# Substitutions in an antibody Fv against a Faecalicoccus protein

A phenylalanine set among acidic and polar loop residues marks this site on an immunoglobulin-like domain-containing protein from Faecalicoccus pleomorphus. The binder is an antibody Fv, numbered sequentially along each chain.

Target: MEVINASPIMNAEDKTLTVGDTFDTMEGVSATDKEDGDLTDTIQITENTGDISKVGKYTVVYEVKDSDGIRVVQMIFVIVEEKQTDADDVAKPEDDL

Starting design: VH: QVQLVQSGAEVKKPGSSVKVSCKASGGSFSSNDFSWVRQAPGQGLEWMGWINTVSDKTNYAQKFQGRVIITADESSNTAYMELNSLKSEDTAVYYCAKPPPPPSGGFGGAGDYRLDIWGQGTMVTVSS VL: DIVLTQTPLSLPVSLGDQASISCRSSQSLLYSGGNTALHWYLQKPGQSPKLLIYKVSDRASGVPDRFSGSGSGTDFTLKISRVEAEDLGVYFCSQITRSFRFTFGAGTKLELK

In silico complex, binder last:
Amino acid sequence: MEVINASPIMNAEDKTLTVGDTFDTMEGVSATDKEDGDLTDTIQITENTGDISKVGKYTVVYEVKDSDGIRVVQMIFVIVEEKQTDADDVAKPEDDL
Amino acid sequence: QVQLVQSGAEVKKPGSSVKVSCKASGGSFSSNDFSWVRQAPGQGLEWMGWINTVSDKTNYAQKFQGRVIITADESSNTAYMELNSLKSEDTAVYYCAKPPPPPSGGFGGAGDYRLDIWGQGTMVTVSS
Amino acid sequence: DIVLTQTPLSLPVSLGDQASISCRSSQSLLYSGGNTALHWYLQKPGQSPKLLIYKVSDRASGVPDRFSGSGSGTDFTLKISRVEAEDLGVYFCSQITRSFRFTFGAGTKLELK
């Protein structure tokens, strides 16, 4: 009996980045479905308002649909932090990141 | 307008090392990444690696892993590429290049990553 | 590594001709969200490479509209509608992976007959 209504499984985890880091929104993100197999290339990003140049806590929202139209939505937090100041009490500050 | 100015030409013997510098100046909006690309005489472009100067994250092409060291001095906005154990086939022009700044209207990715600004190139000649 | 195969390697033209250069990748370059990191560079004699087209079809600043890019998946094309003398040089396609690793095609030399 193969007629079942299984949802896709999405893997996406929260991230912590340094201001100005090199980052791809699909890093560590995947989706699979029992019937359809690997759906990773069909994932859509439905919310993405972050800014790698500014300290903050941002969200990214992913959505995937299987061939039956079953939809999974997953949100992650992306935390952008300042780089640690260099040795000695104060290194040169990062004034425009 | 960001400009990349590289150190001058070098002549090296086989077995030695070379360190090429690339200084970024001008413009207030530039990427933190420096990429290095080389071109042997009459040949195509060959990516060597990059560094992000804030995170110190590096990425090296497999062909150069173990021989290339890319470093940066964030305070002077200068990147360095050191290539060790030089051979005659390392004779090439070595370019630094930078991608555009990351977008501010959402996180970007590799799809936005292109080499927008190039240095003038540094000729390195390896001969006995 | 993703291999980019450019054809032809040499393209002799007369000024005013239309030119077409192919870049084929060893695997699909379509990423999530429909973005494709397929770029074109022009290197004129004695100069550094310059970005010409990015993301398949977007012209870099200052690039004339006689240059156009197209394609998807594994097959990409750069067209020059009317070749001018300043268009002569070597054209390279490039791609970058989601782990930020570059490869280049071998280049296509656009030269006068």
């Amino acid at each position: 009996m193969e007629v079942i209504n299984a949802s896709p499984i999405m893997n996406a985890e929260d991230k912590t980045l340094t201001v100005g880091d090199t980052f791809d929104t699909m890093e560590g993100v995947s989706a699979t479905d029992k019937e359809d197999g690997d759906l990773t290339d069909t994932i859509q990003i439905t919310e993405n308002t972050g800014d790698i140049s500014k300290v903050g806590k941002y969200t990214v929202v992913y959505e995937v649909k299987d061939s039956d139209g079953i939809r999974v939505v997953q949100m992650i937090f992306v935390i952008v932090e300042e780089k640690q100041t260099d040795a000695d009490d104060v290194a040169k500050p990062e004034d425009d990141l | 307008q960001v400009q990349l100015v590289q150190s001058g030409a070098e002549v090296k013997k086989p077995g030695s090392s070379v360190k090429v510098s690339c200084k970024a100046s001008g413009g207030s909006f530039s990427s933190n990444d420096f990429s290095w690309v080389r071109q042997a005489p009459g040949q195509g472009l060959e990516w060597m690696g990059w560094i992000n100067t804030v995170s110190d994250k590096t990425n090296y092409a497999q062909k150069f892993q173990g021989r290339v060291i890319i470093t940066a001095d964030e305070s002077s906005n200068t990147a360095y590429m050191e290539l060790n154990s030089l051979k005659s086939e390392d004779t090439a022009v070595y370019y630094c290049a930078k991608p555009p700044p990351p977008p501010s209207g959402g996180f970007g990715g590799a799809g936005d990553y292109r080499l927008d600004i190039w240095g003038q190139g540094t000729m390195v000649t390896v001969s006995s | 590594d993703i291999v980019l195969t450019q054809t032809p390697l040499s393209l002799p033209v007369s000024l005013g001709d239309q030119a077409s250069i192919s870049c084929r990748s060893s695997q699909s370059l379509l990423y999530s969200g429909g973005n494709t990191a397929l770029h074109w560079y022009l290197q004129k004699p004695g100069q550094s490479p310059k970005l010409l087209i990015y993301k398949v079809s977007d012209r870099a600043s200052g690039v004339p509209d006689r240059f156009s890019g197209s394609g998807s998946g594994t097959d990409f094309t750069l067209k020059i509608s009317r070749v001018e003398a300043e268009d002569l040089g070597v054209y390279f396609c490039s791609q970058i992976t989601r782990s930020f690793r570059f490869t280049f095609g071998a280049g296509t030399k656009l030269e006068l007959k």

All structures and binding effects here are model predictions, not experimental findings. Each variant is compared with the current lead, initially the starting design. Residues marked VH or VL are the binder's; all others are the target's.

## VH G106L/G109M

Problem: In CDR-H3, VH Gly106 shares a backbone hydrogen bond with Gly50, and VH Gly109 grazes Phe23 and Asp24. What is the likely effect of G106L/G109M?

Solution: Likely a loss in binding, so the lead stays. The leucine keeps the bond and rests on Asn48, while the methionine reaches Ile45. Added contacts do not explain a loss; one larger side chain may strain the loop.

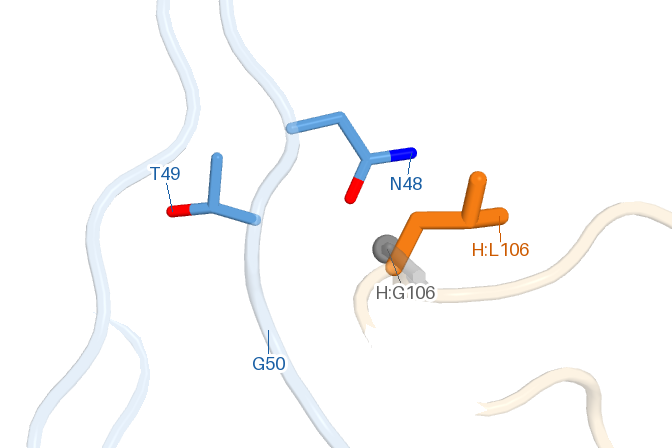
VH G106L beside Asn48, Thr49 and Gly50, with the old side chain gray, the new one orange and target residues blue. Throughout, dashed lines are the polar contacts of just the one model drawn; the text follows the consensus of the predictions, so the two can differ.

## VH N32K/S104N

Problem: VH Asn32 in CDR-H1 hydrogen-bonds to the Gly20 backbone, and VH Ser104 in CDR-H3 skims Gly50 and Asp51. True or false: N32K/S104N would cost some predicted binding.

Solution: True, and the predicted loss is large. Neither new residue holds a steady contact, and VH Trp50 leaves Thr22. Lysine may be too long to replace the short amide's bond, though either substitution could be responsible.

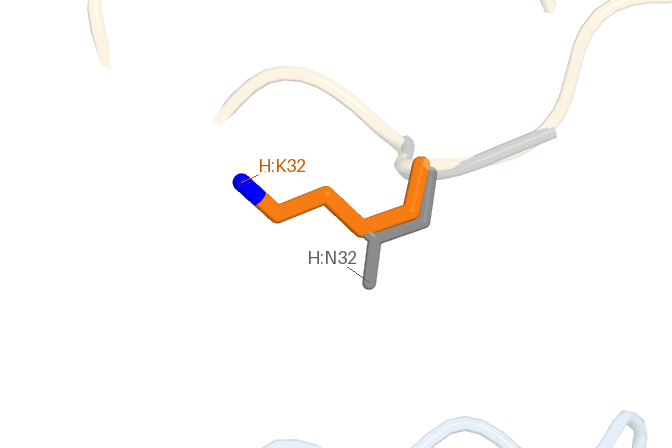
VH N32K, with the old binder laid onto the new pose and no target residue close enough to draw.

## VH W50R/F107L

Problem: VH Trp50 in CDR-H2 lies against Thr22. VH Phe107 in CDR-H3 nestles among Phe23, Gly50, Ile52, Tyr58, Val60, Val78 and Val80, its backbone bonded to Asn48. Does W50R/F107L cost any binding?

Solution: Yes, predicted binding falls sharply, and no reliable pose emerges. Leucine may underfill this hydrophobic pocket, while arginine replaces a broad ring with a flexible, charged chain.

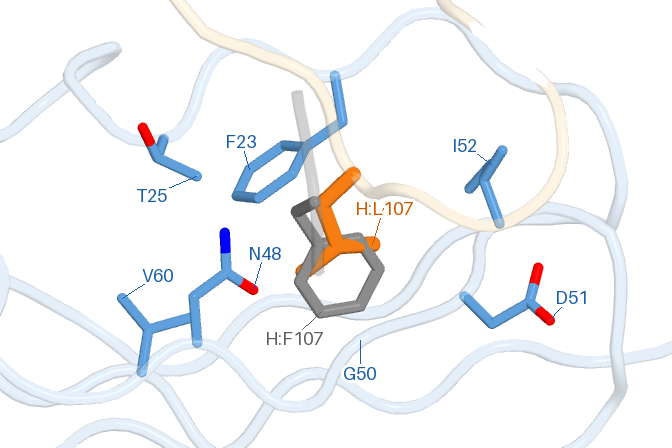
VH F107L with Phe23, Thr25, Asn48, Gly50, Asp51, Ile52 and Val60.

## VL L30V

Problem: VL Leu30 in CDR-L1 has no lasting target contact. Assume L30V is introduced. Is binding predicted to drop?

Solution: No, it is predicted to stay about level, and the lead is unchanged. Valine also stays clear of the target, although VL Ser32 now meets Asp41. Shortening a side chain outside the interface seems to matter little.

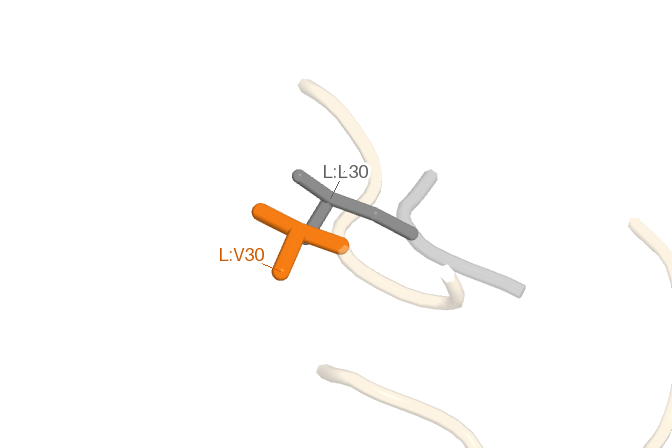
VL L30V, with no target residue near enough to draw.

## VH F107Y/VL R98D

Problem: VH Phe107 occupies the hydrophobic pocket, and VL Arg98 in CDR-L3 leans on Met26. True or false: relative to the current lead, VH F107Y/VL R98D would favor binding.

Solution: False; it is predicted to disfavor binding strongly, leaving the complex without a dependable pose. Tyrosine may bury an unpartnered hydroxyl, and the new aspartate may be repelled by Asp24. Their effects cannot be separated.

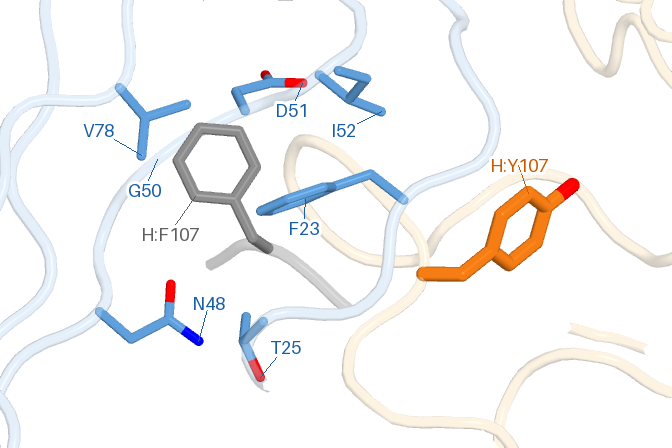
VH F107Y laid onto the earlier pose, with target residues including Phe23, Asn48, Ile52 and Val78.

## VL R98L

Problem: VL Arg98 rests against Met26. What is the likely effect of R98L alone?

Solution: Likely a loss in binding. Leucine still touches Met26, but the backbone bond between VH Gly108 and Thr25 disappears. Arginine's reach or charge may suit this acidic neighborhood better than a short, branched side chain.

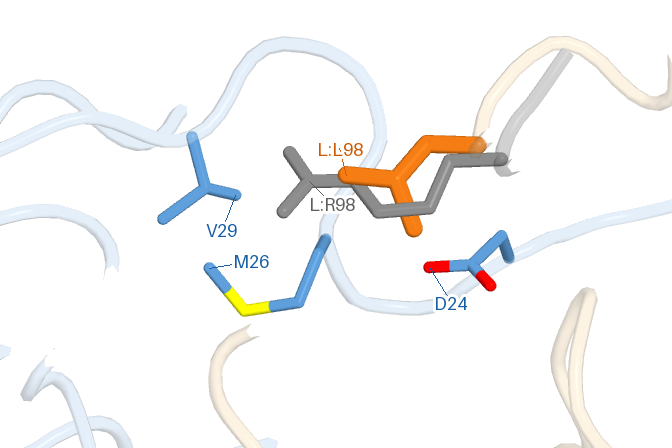
VL R98L with Asp24, Met26 and Val29.

## VH F107W/Y113T

Problem: VH Phe107 sits in the pocket, while VH Tyr113, later in CDR-H3, brushes Thr22. True or false: F107W/Y113T would cost some binding.

Solution: True; the predicted loss is severe, and the Fv cannot be placed with confidence. Tryptophan may be too large for the pocket, or removing the tyrosine ring may leave the loop unsupported.

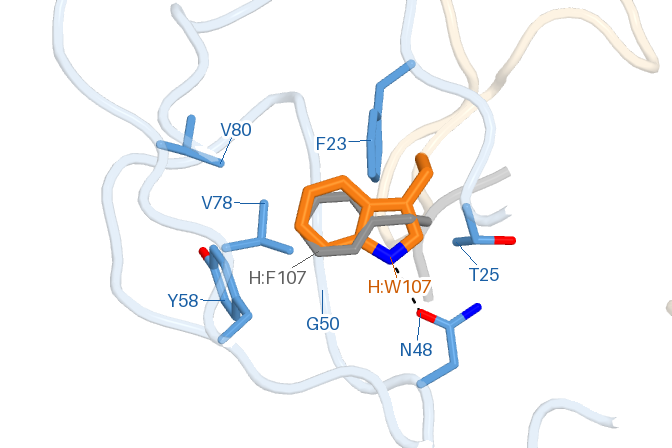
VH F107W with target residues including Phe23, Tyr58, Val78 and Val80.

## VH S28F/VL R98F

Problem: VH Ser28 in CDR-H1 makes no steady contact, and VL Arg98 touches Met26. Does VH S28F/VL R98F cost any binding?

Solution: No real cost; predicted binding holds, and the lead stays. VH Phe28 remains off the target, while VL Phe98 lies on Asp24. VH Val54 stops packing against Lys83, and the VH Gly108 bond to Thr25 goes again. Losing that bond therefore seems an incomplete explanation for R98L, and a positive charge appears dispensable in this pairing.

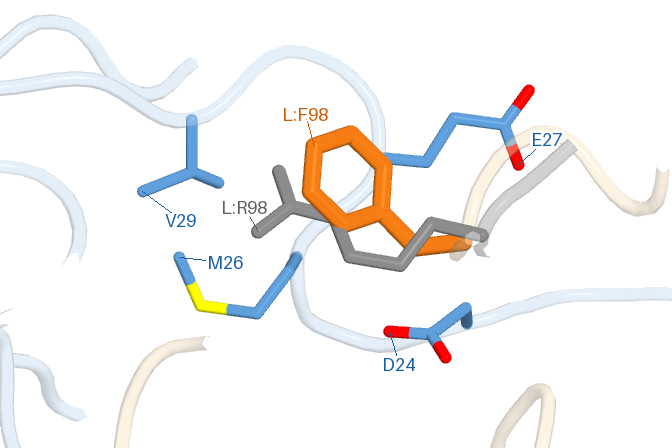
VL R98F with Asp24, Met26, Glu27 and Val29.

## VH D56Y/G108T

Problem: VH Asp56 in CDR-H2 forms a salt bridge with Lys83, and VH Gly108 in CDR-H3 bonds backbone to backbone with Thr25. Assume D56Y/G108T is introduced. Is binding predicted to drop?

Solution: Yes, it is predicted to drop steeply, with no trustworthy pose. Tyrosine cannot keep the salt bridge, and branched threonine may not fit the turn beside VH Phe107. Either could account for the result.

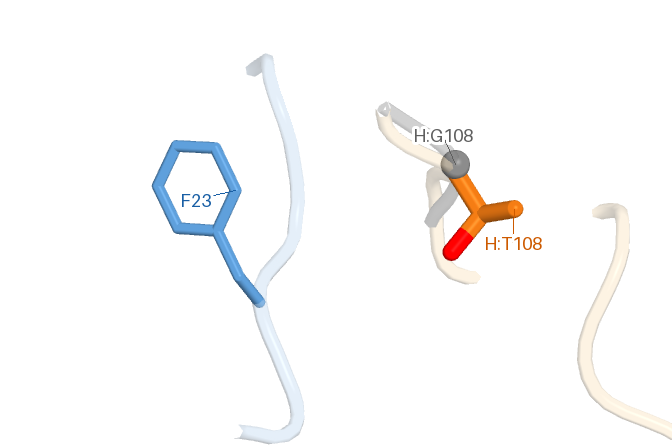
VH G108T beside Phe23.

## VL G33V

Problem: VL Gly33 in CDR-L1 only just reaches Ile43 and Gln44. True or false: relative to the current lead, G33V would favor binding.

Solution: False; predicted binding is essentially unaffected, so the lead stands. Valine settles against Gln44 and VH Phe107 picks up Thr25, while VH Val54 loses its packing on Lys83. These shifts may offset one another.

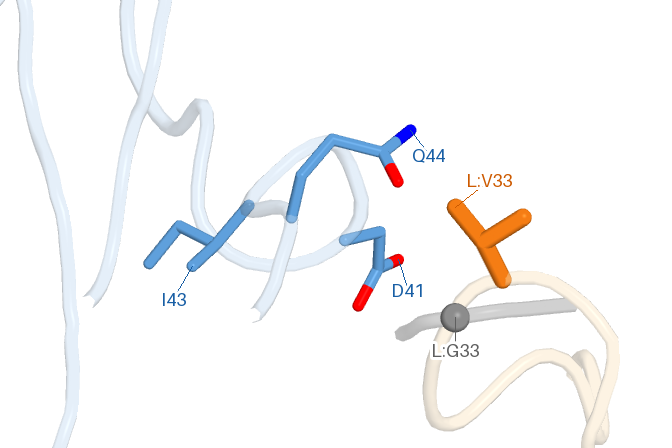
VL G33V with Asp41, Ile43 and Gln44.

## VH F107H/G109E

Problem: VH Phe107 fills the pocket, and VH Gly109 lightly touches Phe23 and Asp24. What is the likely effect of F107H/G109E?

Solution: Likely a large loss in binding, and the pose becomes uncertain. Histidine is smaller and more polar than phenylalanine, probably a poor match for valines and isoleucine. Glutamate may also be repelled by Asp24.

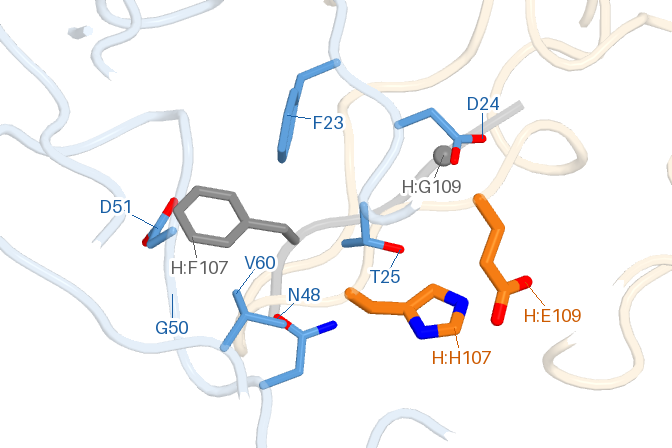
VH F107H/G109E laid onto the earlier pose, with target residues including Phe23, Asp24, Asn48 and Val60.

## VH G105D/G109S

Problem: In CDR-H3, VH Gly105 skims Asn48 and Gly50, and VH Gly109 skims Phe23 and Asp24. True or false: G105D/G109S would cost some binding.

Solution: False; it is predicted to gain binding and becomes the current lead. Both new residues keep the same faint contacts, while VL Ser32 trades Met26 for Asp41. The contacts do not explain the gain. Replacing glycines with small side chains may steady the loop, but neither substitution is tested alone.

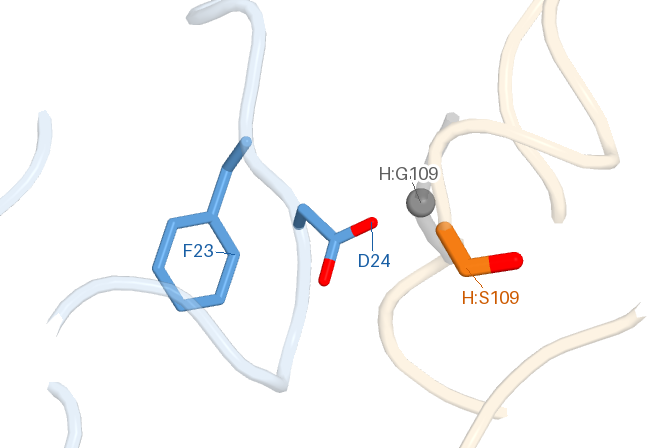
VH G109S beside Phe23 and Asp24.

## VH G106R

Problem: VH Gly106, now next to VH Asp105, still bonds to the Gly50 backbone. Does G106R cost any binding?

Solution: No, it gains predicted binding and is carried forward. Arginine keeps the bond and lies along Asn48, and VL Ser32 regains Met26. Leucine made the same contacts at this position, so arginine's charge may be what suits this acidic target. However, the leucine came with G109M and in a different background.

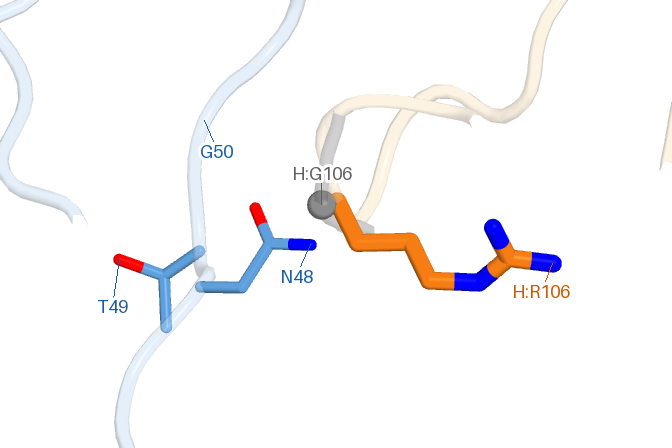
VH G106R with Asn48, Thr49 and Gly50.

## VH S55D/VL S32D

Problem: In the current lead, VH Ser55 in CDR-H2 hydrogen-bonds to Asp21. VL Ser32 touches Met26 and bonds to the Thr40 backbone. Assume VH S55D/VL S32D is introduced. Is binding predicted to drop?

Solution: Yes, it is predicted to drop heavily, and no convincing pose remains. Both hydroxyls give way to carboxylates, which normally cannot donate hydrogen bonds and are probably repelled by Asp21 and Asp41.

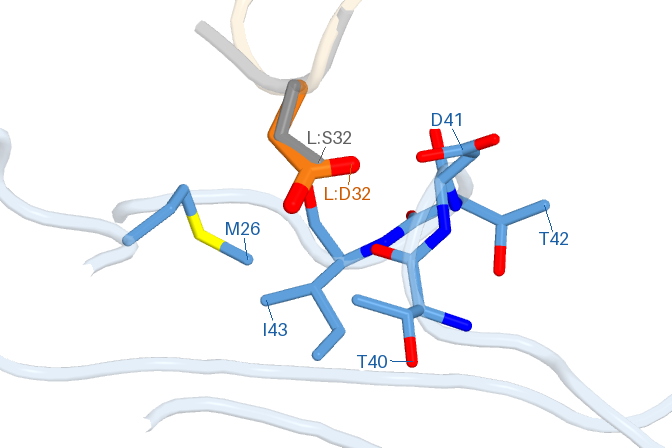
VL S32D laid onto the earlier pose, with Met26, Thr40, Asp41, Thr42 and Ile43.

## VH G108Y

Problem: VH Gly108 shares its backbone bond with Thr25. True or false: relative to the current lead, G108Y would favor binding.

Solution: False; it is predicted to disfavor binding greatly, leaving the binding mode unresolved. This substitution acts alone, suggesting that a bulky ring cannot fit so close to Phe23 without disturbing the loop.

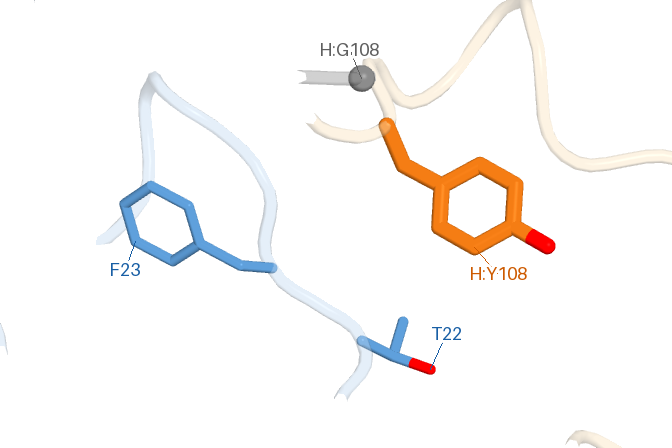
VH G108Y beside Thr22 and Phe23.

## VH G108P/VL F100I

Problem: VH Gly108 bonds to Thr25, while VL Phe100 in CDR-L3 covers Thr22, Phe23 and Asp24. What is the likely effect of VH G108P/VL F100I?

Solution: Likely a gain in binding, making this the current lead. Proline gives up the Thr25 bond but fits against Phe23 and Ile52, and VL Ile100 keeps only Asp24. VH Phe107 adds Asp51, and VH Tyr113 bonds to the Phe23 backbone. VH Ala110 loses its bond to Asp24, and VL Ser32 leaves Met26. Unlike threonine or tyrosine, compact proline may fix a suitable turn, or the smaller isoleucine may make room; the credit cannot be divided.

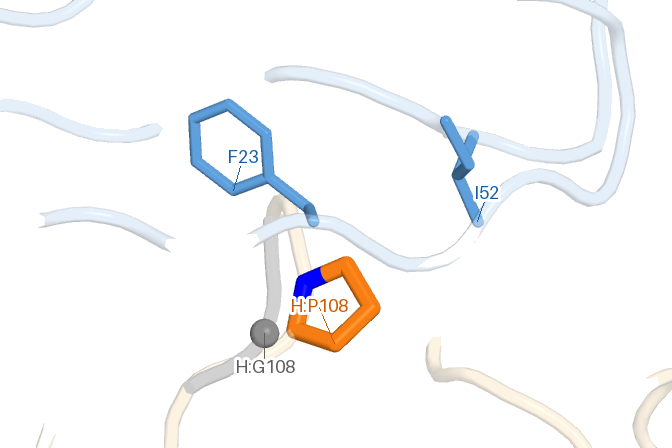
VH G108P with Phe23 and Ile52.

## The final design and what the target wants

The best design carries VH G105D/G106R/G108P/G109S and VL F100I. It is predicted to bind far better than the starting design, with a confidently modelled interface.

Final design: VH: QVQLVQSGAEVKKPGSSVKVSCKASGGSFSSNDFSWVRQAPGQGLEWMGWINTVSDKTNYAQKFQGRVIITADESSNTAYMELNSLKSEDTAVYYCAKPPPPPSDRFPSAGDYRLDIWGQGTMVTVSS VL: DIVLTQTPLSLPVSLGDQASISCRSSQSLLYSGGNTALHWYLQKPGQSPKLLIYKVSDRASGVPDRFSGSGSGTDFTLKISRVEAEDLGVYFCSQITRSIRFTFGAGTKLELK

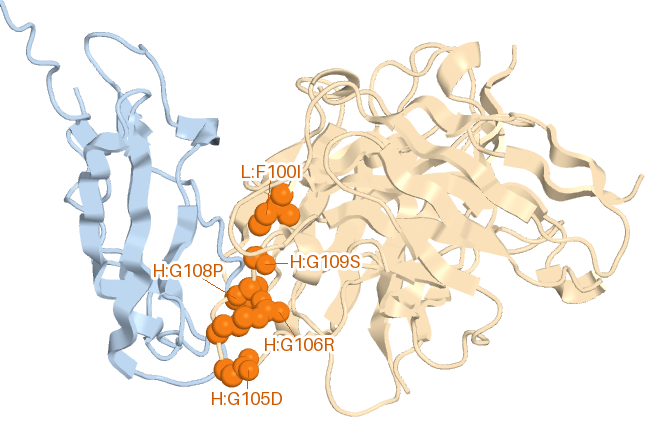
The final complex, with the target pale blue, the binder pale orange and side chains that differ from the start as orange spheres.

The predictions favor phenylalanine at VH 107, in the pocket lined by Phe23, Ile52, Tyr58, Val60, Val78 and Val80. Every variant replacing it fares far worse, though each also carries another substitution. Around it, they favor arginine at VH 106, aspartate at VH 105 paired with serine at VH 109, and proline at VH 108 paired with isoleucine at VL 100.

They also favor keeping the polar network along Gly20, Asp21 and Thr22, formed by VH Asn32, Asp33, Asn52, Ser55 and Lys57, with VH Trp50 and Tyr113 against Thr22. VH Glu74 supplies the negative charge for Lys83, and VL Arg98 provides a long side chain beside Met26.

The predictions argue against tyrosine at VH 108, leucine at VL 98 and, less directly, new carboxylates facing Asp21, Asp24 or Asp41. Extra contact alone, as at VL 33, need not improve predicted binding.